Substitutions in a minibinder against a Methanosarcina mobile element protein

The binder covered a largely helical surface of a mobile element protein from Methanosarcina, where leucine, isoleucine and methionine side chains lay among charged residues, beside a loop near the amino terminus. Every structure and outcome here was computed, and nothing was measured.

Target sequence, possibly one domain of the protein: MVDNKFEHSRPLDPNTLNYLRIKMLERIRHAVDEGLANTSDSDLTEVMIDLKTLLKDVETEMTNRGMKLTKMSSKPSSGPGKMQKPMHQ

Starting 94-residue binder: SEEEYEEALRFFLRLLRLSPEKKRELVRAMKEYFLEEDFDSYSVDTAFAIRLVIEALKQNDEELLEQVIRNLRKDEDGREFVRFFKRIAREILQ

Computed backbone of the complex, before any changes:
């Protein structure tokens, strides 16, 4: 009937995804240990991306369970699609 | 086409041999691009796959890079990323 493509049925290995999650958590923990005020701009940007990624991960699971996502904000976006229409020049 | 995708994959695998300086430049450009773009529009699977390209480059992990590039074929956002990444990588190699 319908494939499980909506629930991470993609071919990526789940252990590999979990490894990436652990690395994101480790970066966040290091920034907290050092103090966010002491964290460089580059590291703080990485932590922000890590936090947004993990939030999306949790929101996806909540949606898959039919849970409500009230009060969760989204950021304004410009989308990667702005780069399309490849030119042969 | 399938031939174009396999050619792109071979090109990406060659990026593992970039100097550390060139790799850092490429990774920085990718992070800055995705910070400025609509990260929220990606599916969680595609967002993770893109992050894994960055990780594979940093760790010189050929098997991971191949797996992830093949995974990015599954939807249009992933295919658009592969086309964009190939273009940017070529500019850095010039």
């Amino acid at each position: 009937m319908v494939d499980n493509k909506f629930e991470h049925s993609r071919p990526l290995d789940p252990n590999t995804l979990n490894y990436l999650r652990i690395k994101m958590l480790e970066r966040i923990r290091h920034a907290v240990d050092e103090g966010l005020a002491n964290t460089s701009d580059s590291d703080l940007t990485e932590v922000m991306i890590d936090l947004k990624t993990l939030l999306k991960d949790v929101e996806t699971e909540m949606t898959n369970r039919g849970m409500k996502l009230t009060k969760m904000s989204s950021k304004p976006s410009s989308g990667p699609g702005k780069m399309q229409k490849p030119m042969h020049q | 086409s399938e031939e174009e995708y396999e050619e792109a994959l071979r090109f990406f695998l060659r990026l593992l041999r970039l100097s550390p300086e060139k790799k850092r430049e490429l990774v920085r450009a990718m992070k800055e691009y995705f910070l400025e773009e609509d990260f929220d529009s990606y599916s969680v699977d595609t967002a993770f796959a893109i992050r894994l390209v960055i990780e594979a480059l940093k760790q010189n992990d050929e098997e991971l890079l191949e797996q992830v590039i093949r995974n990015l074929r599954k939807d249009e956002d992933g295919r658009e990323f592969v086309r964009f990444f190939k273009r940017i990588a070529r500019e850095i190699l010039q």

Each mutant was built from the best design so far, the incumbent, and its substitutions were carried forward only if it replaced that design.

Changing binder Glu37 to Asp and Asn71 to Gln reduced predicted binding. Glu37 had made no lasting contact, whereas Asn71 had rested against target Leu12. The mutant could not be placed reliably, leaving the cause unclear.

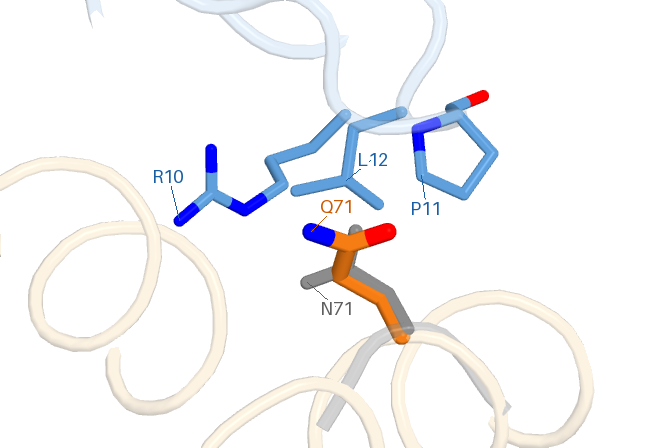
Asn71 to Gln, overlaid on the earlier pose near target Arg10, Pro11 and Leu12, with the old side chain gray, the new orange and the target blue. Throughout, dashed lines are the polar contacts of just the one model drawn; the discussion ignores those that don't recur across predictions.

With Lys31 to Asn and Arg51 to Ile, predicted affinity rose, giving a new incumbent. In helix 3, Arg51 had formed salt bridges with target Glu46 and Asp50 but sat near the positive Arg27. In a shifted pose, Ile51 lay against target Leu20, Ile49 and Thr53, perhaps relieving repulsion, and binder Glu55 paired with Arg27. Asn31, in helix 2, replaced a salt bridge to target Glu46 with a hydrogen bond.

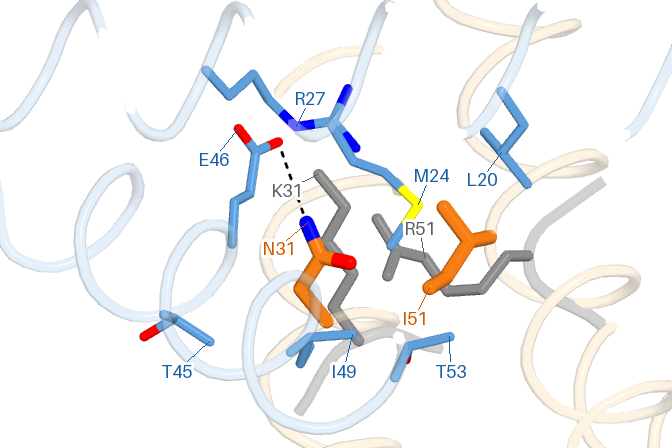
Arg51 to Ile and Lys31 to Asn, with target Leu20, Arg27, Glu46 and Ile49.

Leu35 to Ser, Phe39 to Gln and Lys58 to Ser greatly reduced predicted binding. Leu35 had covered target Met48, Ile49 and Lys52, Phe39 had lain along target Lys52, Thr53 and Lys56, and Lys58 had paired with target Glu46. No dependable pose emerged; the polar replacements probably supplied neither the packing nor the charge.

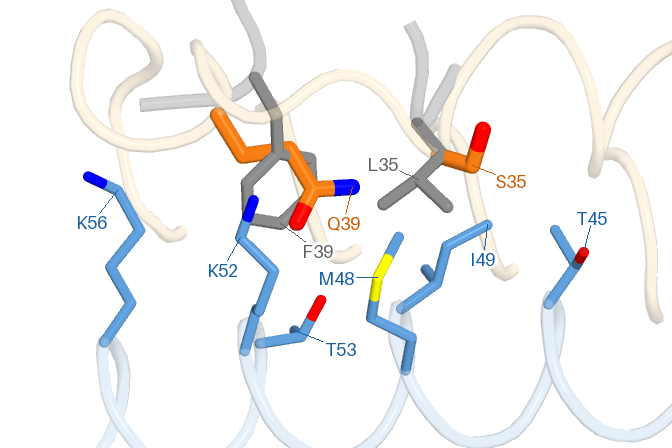
Leu35 to Ser and Phe39 to Gln, with target Met48, Ile49, Lys52 and Lys56.

Asn31 to Lys with Phe48 to Tyr left predicted binding essentially unchanged, so the incumbent stayed. Lys31 regained its salt bridge to target Glu46. Tyr48, in helix 3, kept most of the ring's packing and added hydrogen bonds to target Arg21 and Asp57. These extra polar contacts brought no evident net gain.

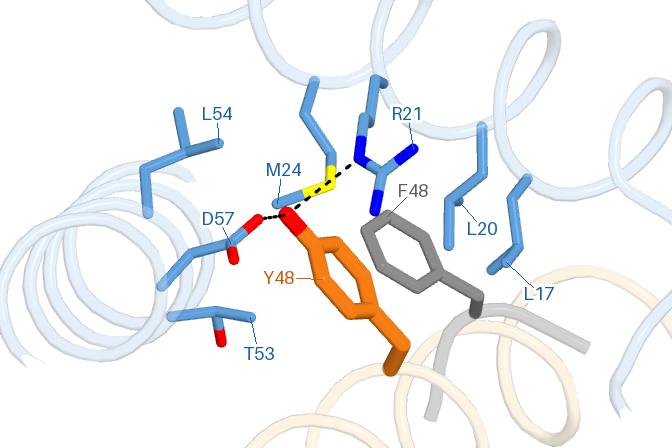
Phe48 to Tyr, with target Leu17, Arg21, Met24 and Asp57.

After Asn31 to His, Phe48 to Asn and Glu55 to Trp, predicted affinity fell. The mutant's placement was uncertain. It had given up a ring nestled against target Leu17, Leu20 and Met24 and an acid paired with target Lys23 and Arg27, either of which could have mattered.

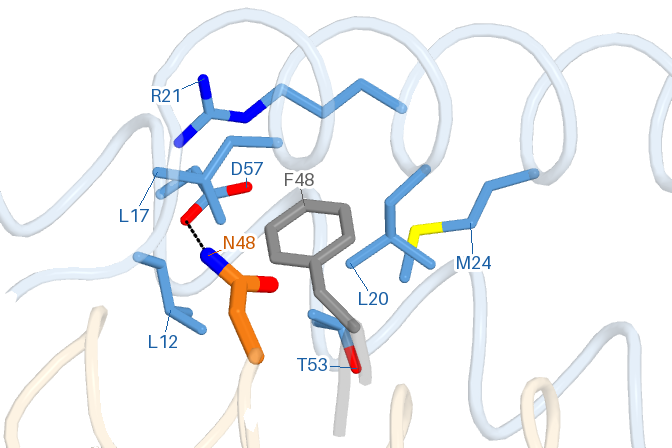
Phe48 to Asn, with target Leu17, Leu20 and Met24.

Glu37 to Val, Phe48 to Tyr and Gln67 to Arg improved predicted binding, and all were kept. Tyr48 again hydrogen-bonded to target Arg21 and Asp57, suiting a hydrophobic patch with polar edges. Arg67, in helix 4, gained a hydrogen bond to target Thr16, while Val37 only grazed target His88. Tyrosine had also appeared in a neutral mutant, so it could not take sole credit.

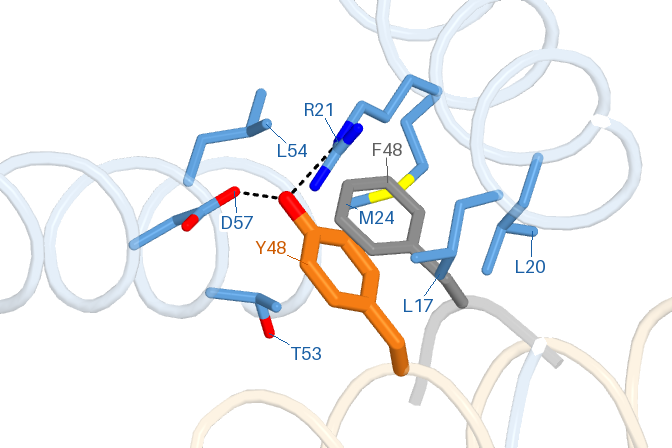
Phe48 to Tyr, with target Leu20, Arg21, Thr53 and Asp57.

Asp38 to Met, Ile51 to Leu and Arg67 to Glu made no appreciable difference to predicted binding and were not retained. Leu51 kept isoleucine's partners and added target Met24, suggesting that either aliphatic side chain fitted. Glu67 lost the hydrogen bond to target Thr16, and Met38 found no stable partner.

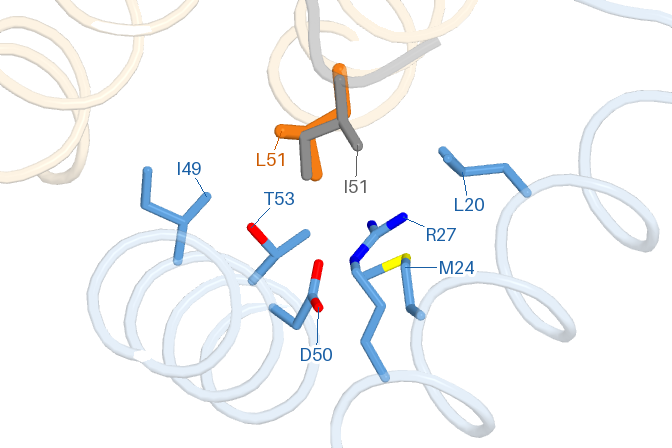
Ile51 to Leu, with target Leu20, Met24, Ile49 and Thr53.

With Leu35 to Ala, Lys58 to Arg and Glu80 to Leu, predicted affinity fell steeply. Alanine scarcely reached target Thr45, Met48 and Ile49, which leucine had covered from helix 2. Arg58 preserved the salt bridge to target Glu46 and position 80 stayed out of contact, making lost packing the likeliest cause.

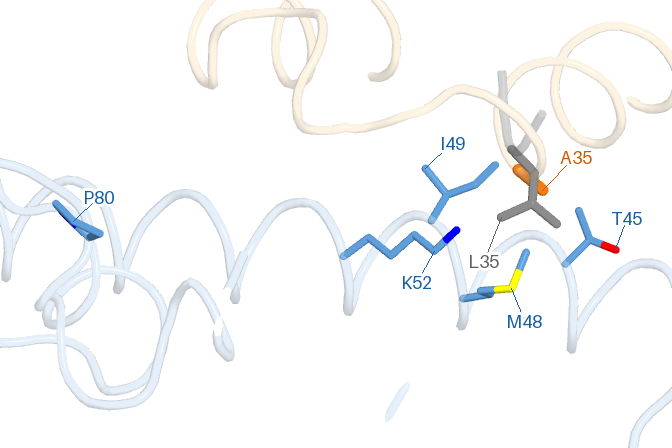
Leu35 to Ala, with target Thr45, Met48 and Ile49.

Ser41 to Asn and Lys58 to Tyr sharply reduced predicted binding. Binder loop position 41 engaged nothing in either form. Tyr58 lost the salt bridge to target Glu46, while binder Glu55 parted from target Arg27 and binder Asn31 and Leu35 from target Ile49. The lysine's charge may have anchored this region.

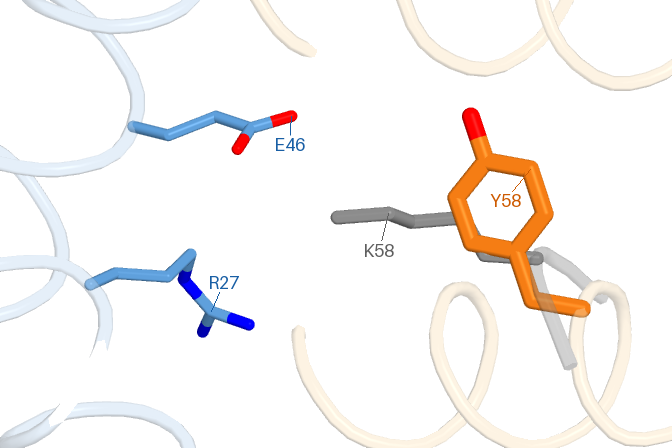
Lys58 to Tyr, with target Arg27 and Glu46.

For Glu36 to Ser with Val44 to Pro, predicted binding was reduced. Glu36 had merely brushed the target's tail. Val44 had leaned on target Lys56 and Asp57, and proline kept only Lys56. Lacking an amide hydrogen, proline may also have altered the start of helix 3.

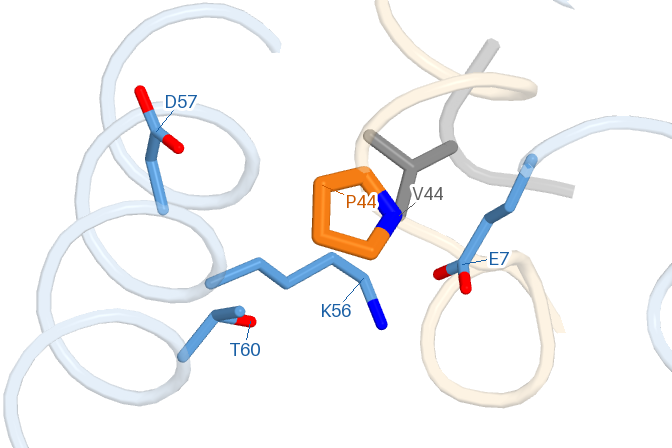
Val44 to Pro, with target Lys56, Asp57 and Thr60.

Leu35 to Ala, Tyr42 to Phe and Asp45 to Glu lowered predicted affinity. Ala35 again made only glancing contact, and Glu45 lost aspartate's packing against target Pro11. Phe42 kept its backbone hydrogen bond to target Lys56, which needed no hydroxyl. Every mutant that shortened Leu35 had fared worse, though none changed it alone.

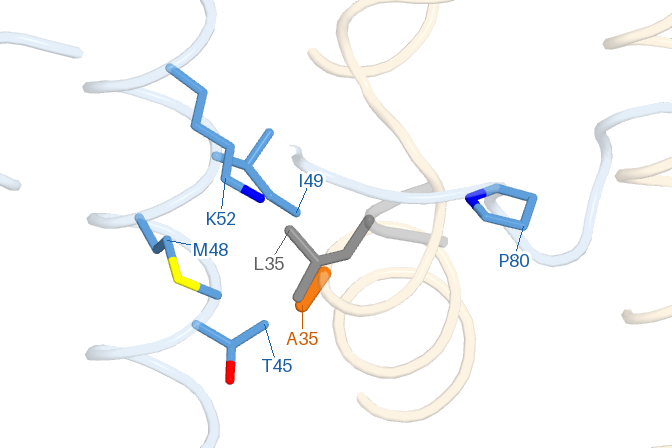
Leu35 to Ala, with target Met48, Ile49 and Lys52.

When Glu36 to Ala was combined with Glu55 to Arg, predicted affinity fell a long way. No trustworthy pose was found. Glu55 had paired with target Arg27, so reversing its charge plausibly turned attraction into repulsion.

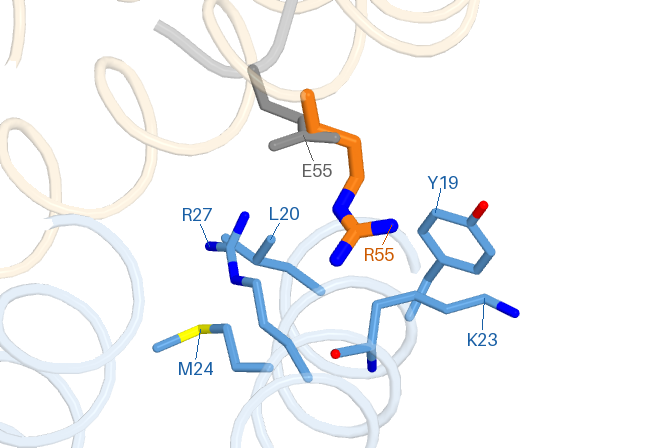
Glu55 to Arg, with target Lys23 and Arg27.

Asp38 to Asn and Glu55 to Ala greatly reduced predicted binding. Asp38 had only skimmed the target's tail, but Ala55 lost the salt bridge to target Arg27. This suggested that removing the acid was costly even without introducing a positive charge.

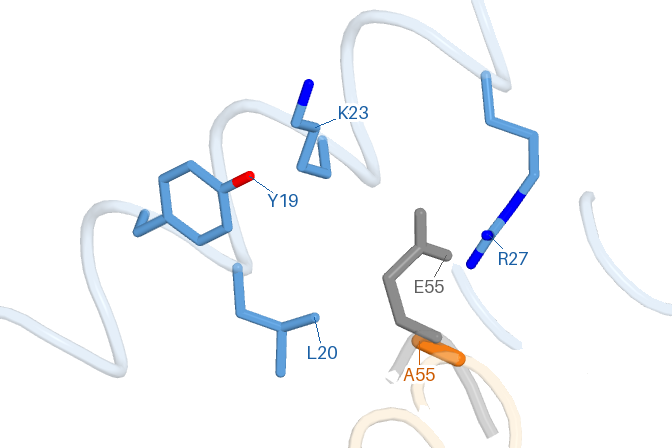
Glu55 to Ala, with target Leu20, Lys23 and Arg27.

With Arg70 to Glu and Arg73 to Tyr, predicted binding was improved, and the mutant became the incumbent. Neither helix 4 position held a lasting target contact before or after, so direct contacts did not explain the gain. Elsewhere, binder Ile51 picked up target Met24, and binder Glu55 settled against target Leu20.

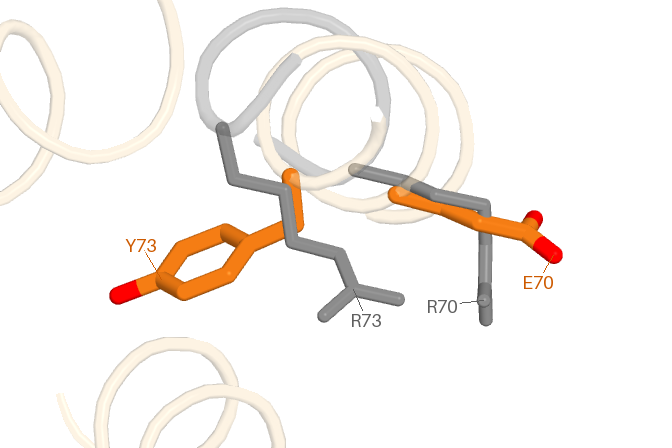
Arg70 to Glu and Arg73 to Tyr, with no target residue near enough to draw.

Asn31 to Lys, Tyr48 to Phe and Ile51 to Arg, all reversions to the start, strongly reduced predicted binding. Phe48 lost the hydrogen bonds to target Arg21 and Asp57. Arg51 gave up packing against target Met24 and Thr53 and again approached target Arg27. Salt bridges from Lys31 to target Glu46 and from Arg51 to target Asp50 apparently could not compensate.

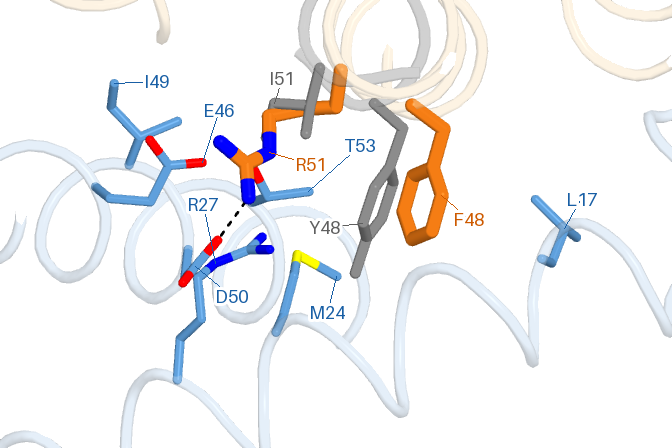
Tyr48 to Phe and Ile51 to Arg, with the old binder overlaid on the new pose near target Met24, Arg27, Asp50 and Asp57.

Ala49 to Asn and Leu52 to Ala raised predicted affinity, and both were kept. Ala49 had lacked a partner, whereas Asn49 hydrogen-bonded to target Ser9 and the Arg10 backbone and lay against Leu12. Ala52 kept target Leu20 but relinquished Leu12 and Thr16. The smaller side chain may have made room for the target's amino-terminal loop, whose Phe6 and Glu7 now met binder Tyr42 and Ser43.

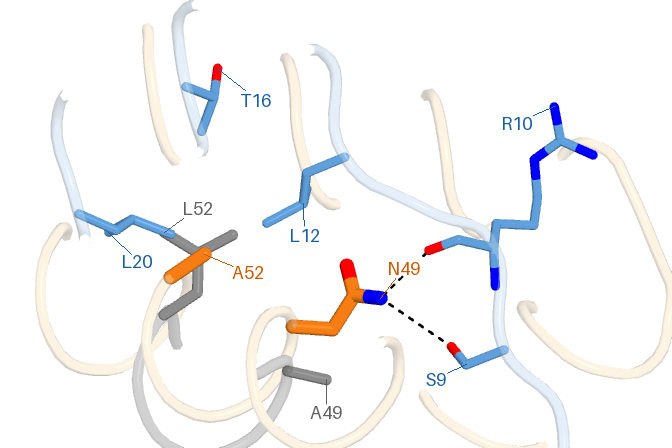
Leu52 to Ala and Ala49 to Asn, with target Ser9, Arg10, Leu12 and Leu20.

That mutant was the best overall, with predicted binding far better than at the start. It carried Lys31 to Asn, Glu37 to Val, Phe48 to Tyr, Ala49 to Asn, Arg51 to Ile, Leu52 to Ala, Gln67 to Arg, Arg70 to Glu and Arg73 to Tyr.

Final sequence: SEEEYEEALRFFLRLLRLSPEKKRELVRAMNEYFLEVDFDSYSVDTAYNIIAVIEALKQNDEELLERVIENLYKDEDGREFVRFFKRIAREILQ

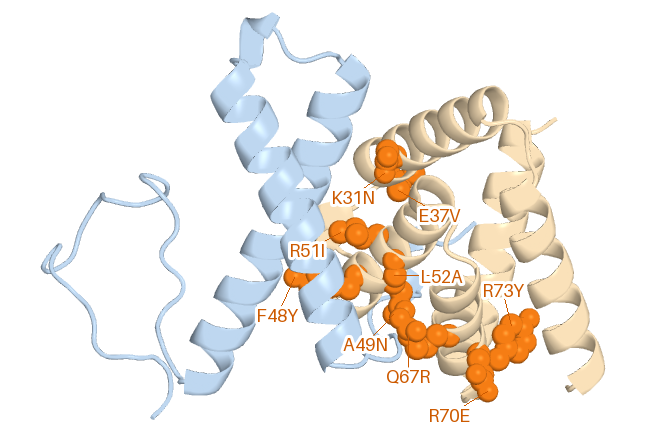
The final complex, with the target pale blue, the binder pale orange and side chains that differ from the start as orange spheres.

Because substitutions always came in groups, preferences at single positions remained inferences. At the center of the interface, the predictions favored a large hydrophobic side chain at binder position 35, against target Met48 and Ile49; an aromatic ring at 48, preferably tyrosine reaching target Arg21 and Asp57; and isoleucine or leucine at 51. Beside these, they favored an acid at 55 facing target Arg27 and a positive charge at 58 facing target Glu46. Near the target's amino-terminal loop, they favored asparagine at 49 together with a small residue at 52. They weighed against shortening binder Leu35, losing the rings at 39 or 48, placing proline at 44 or arginine at 51, and removing the charge at 55 or 58.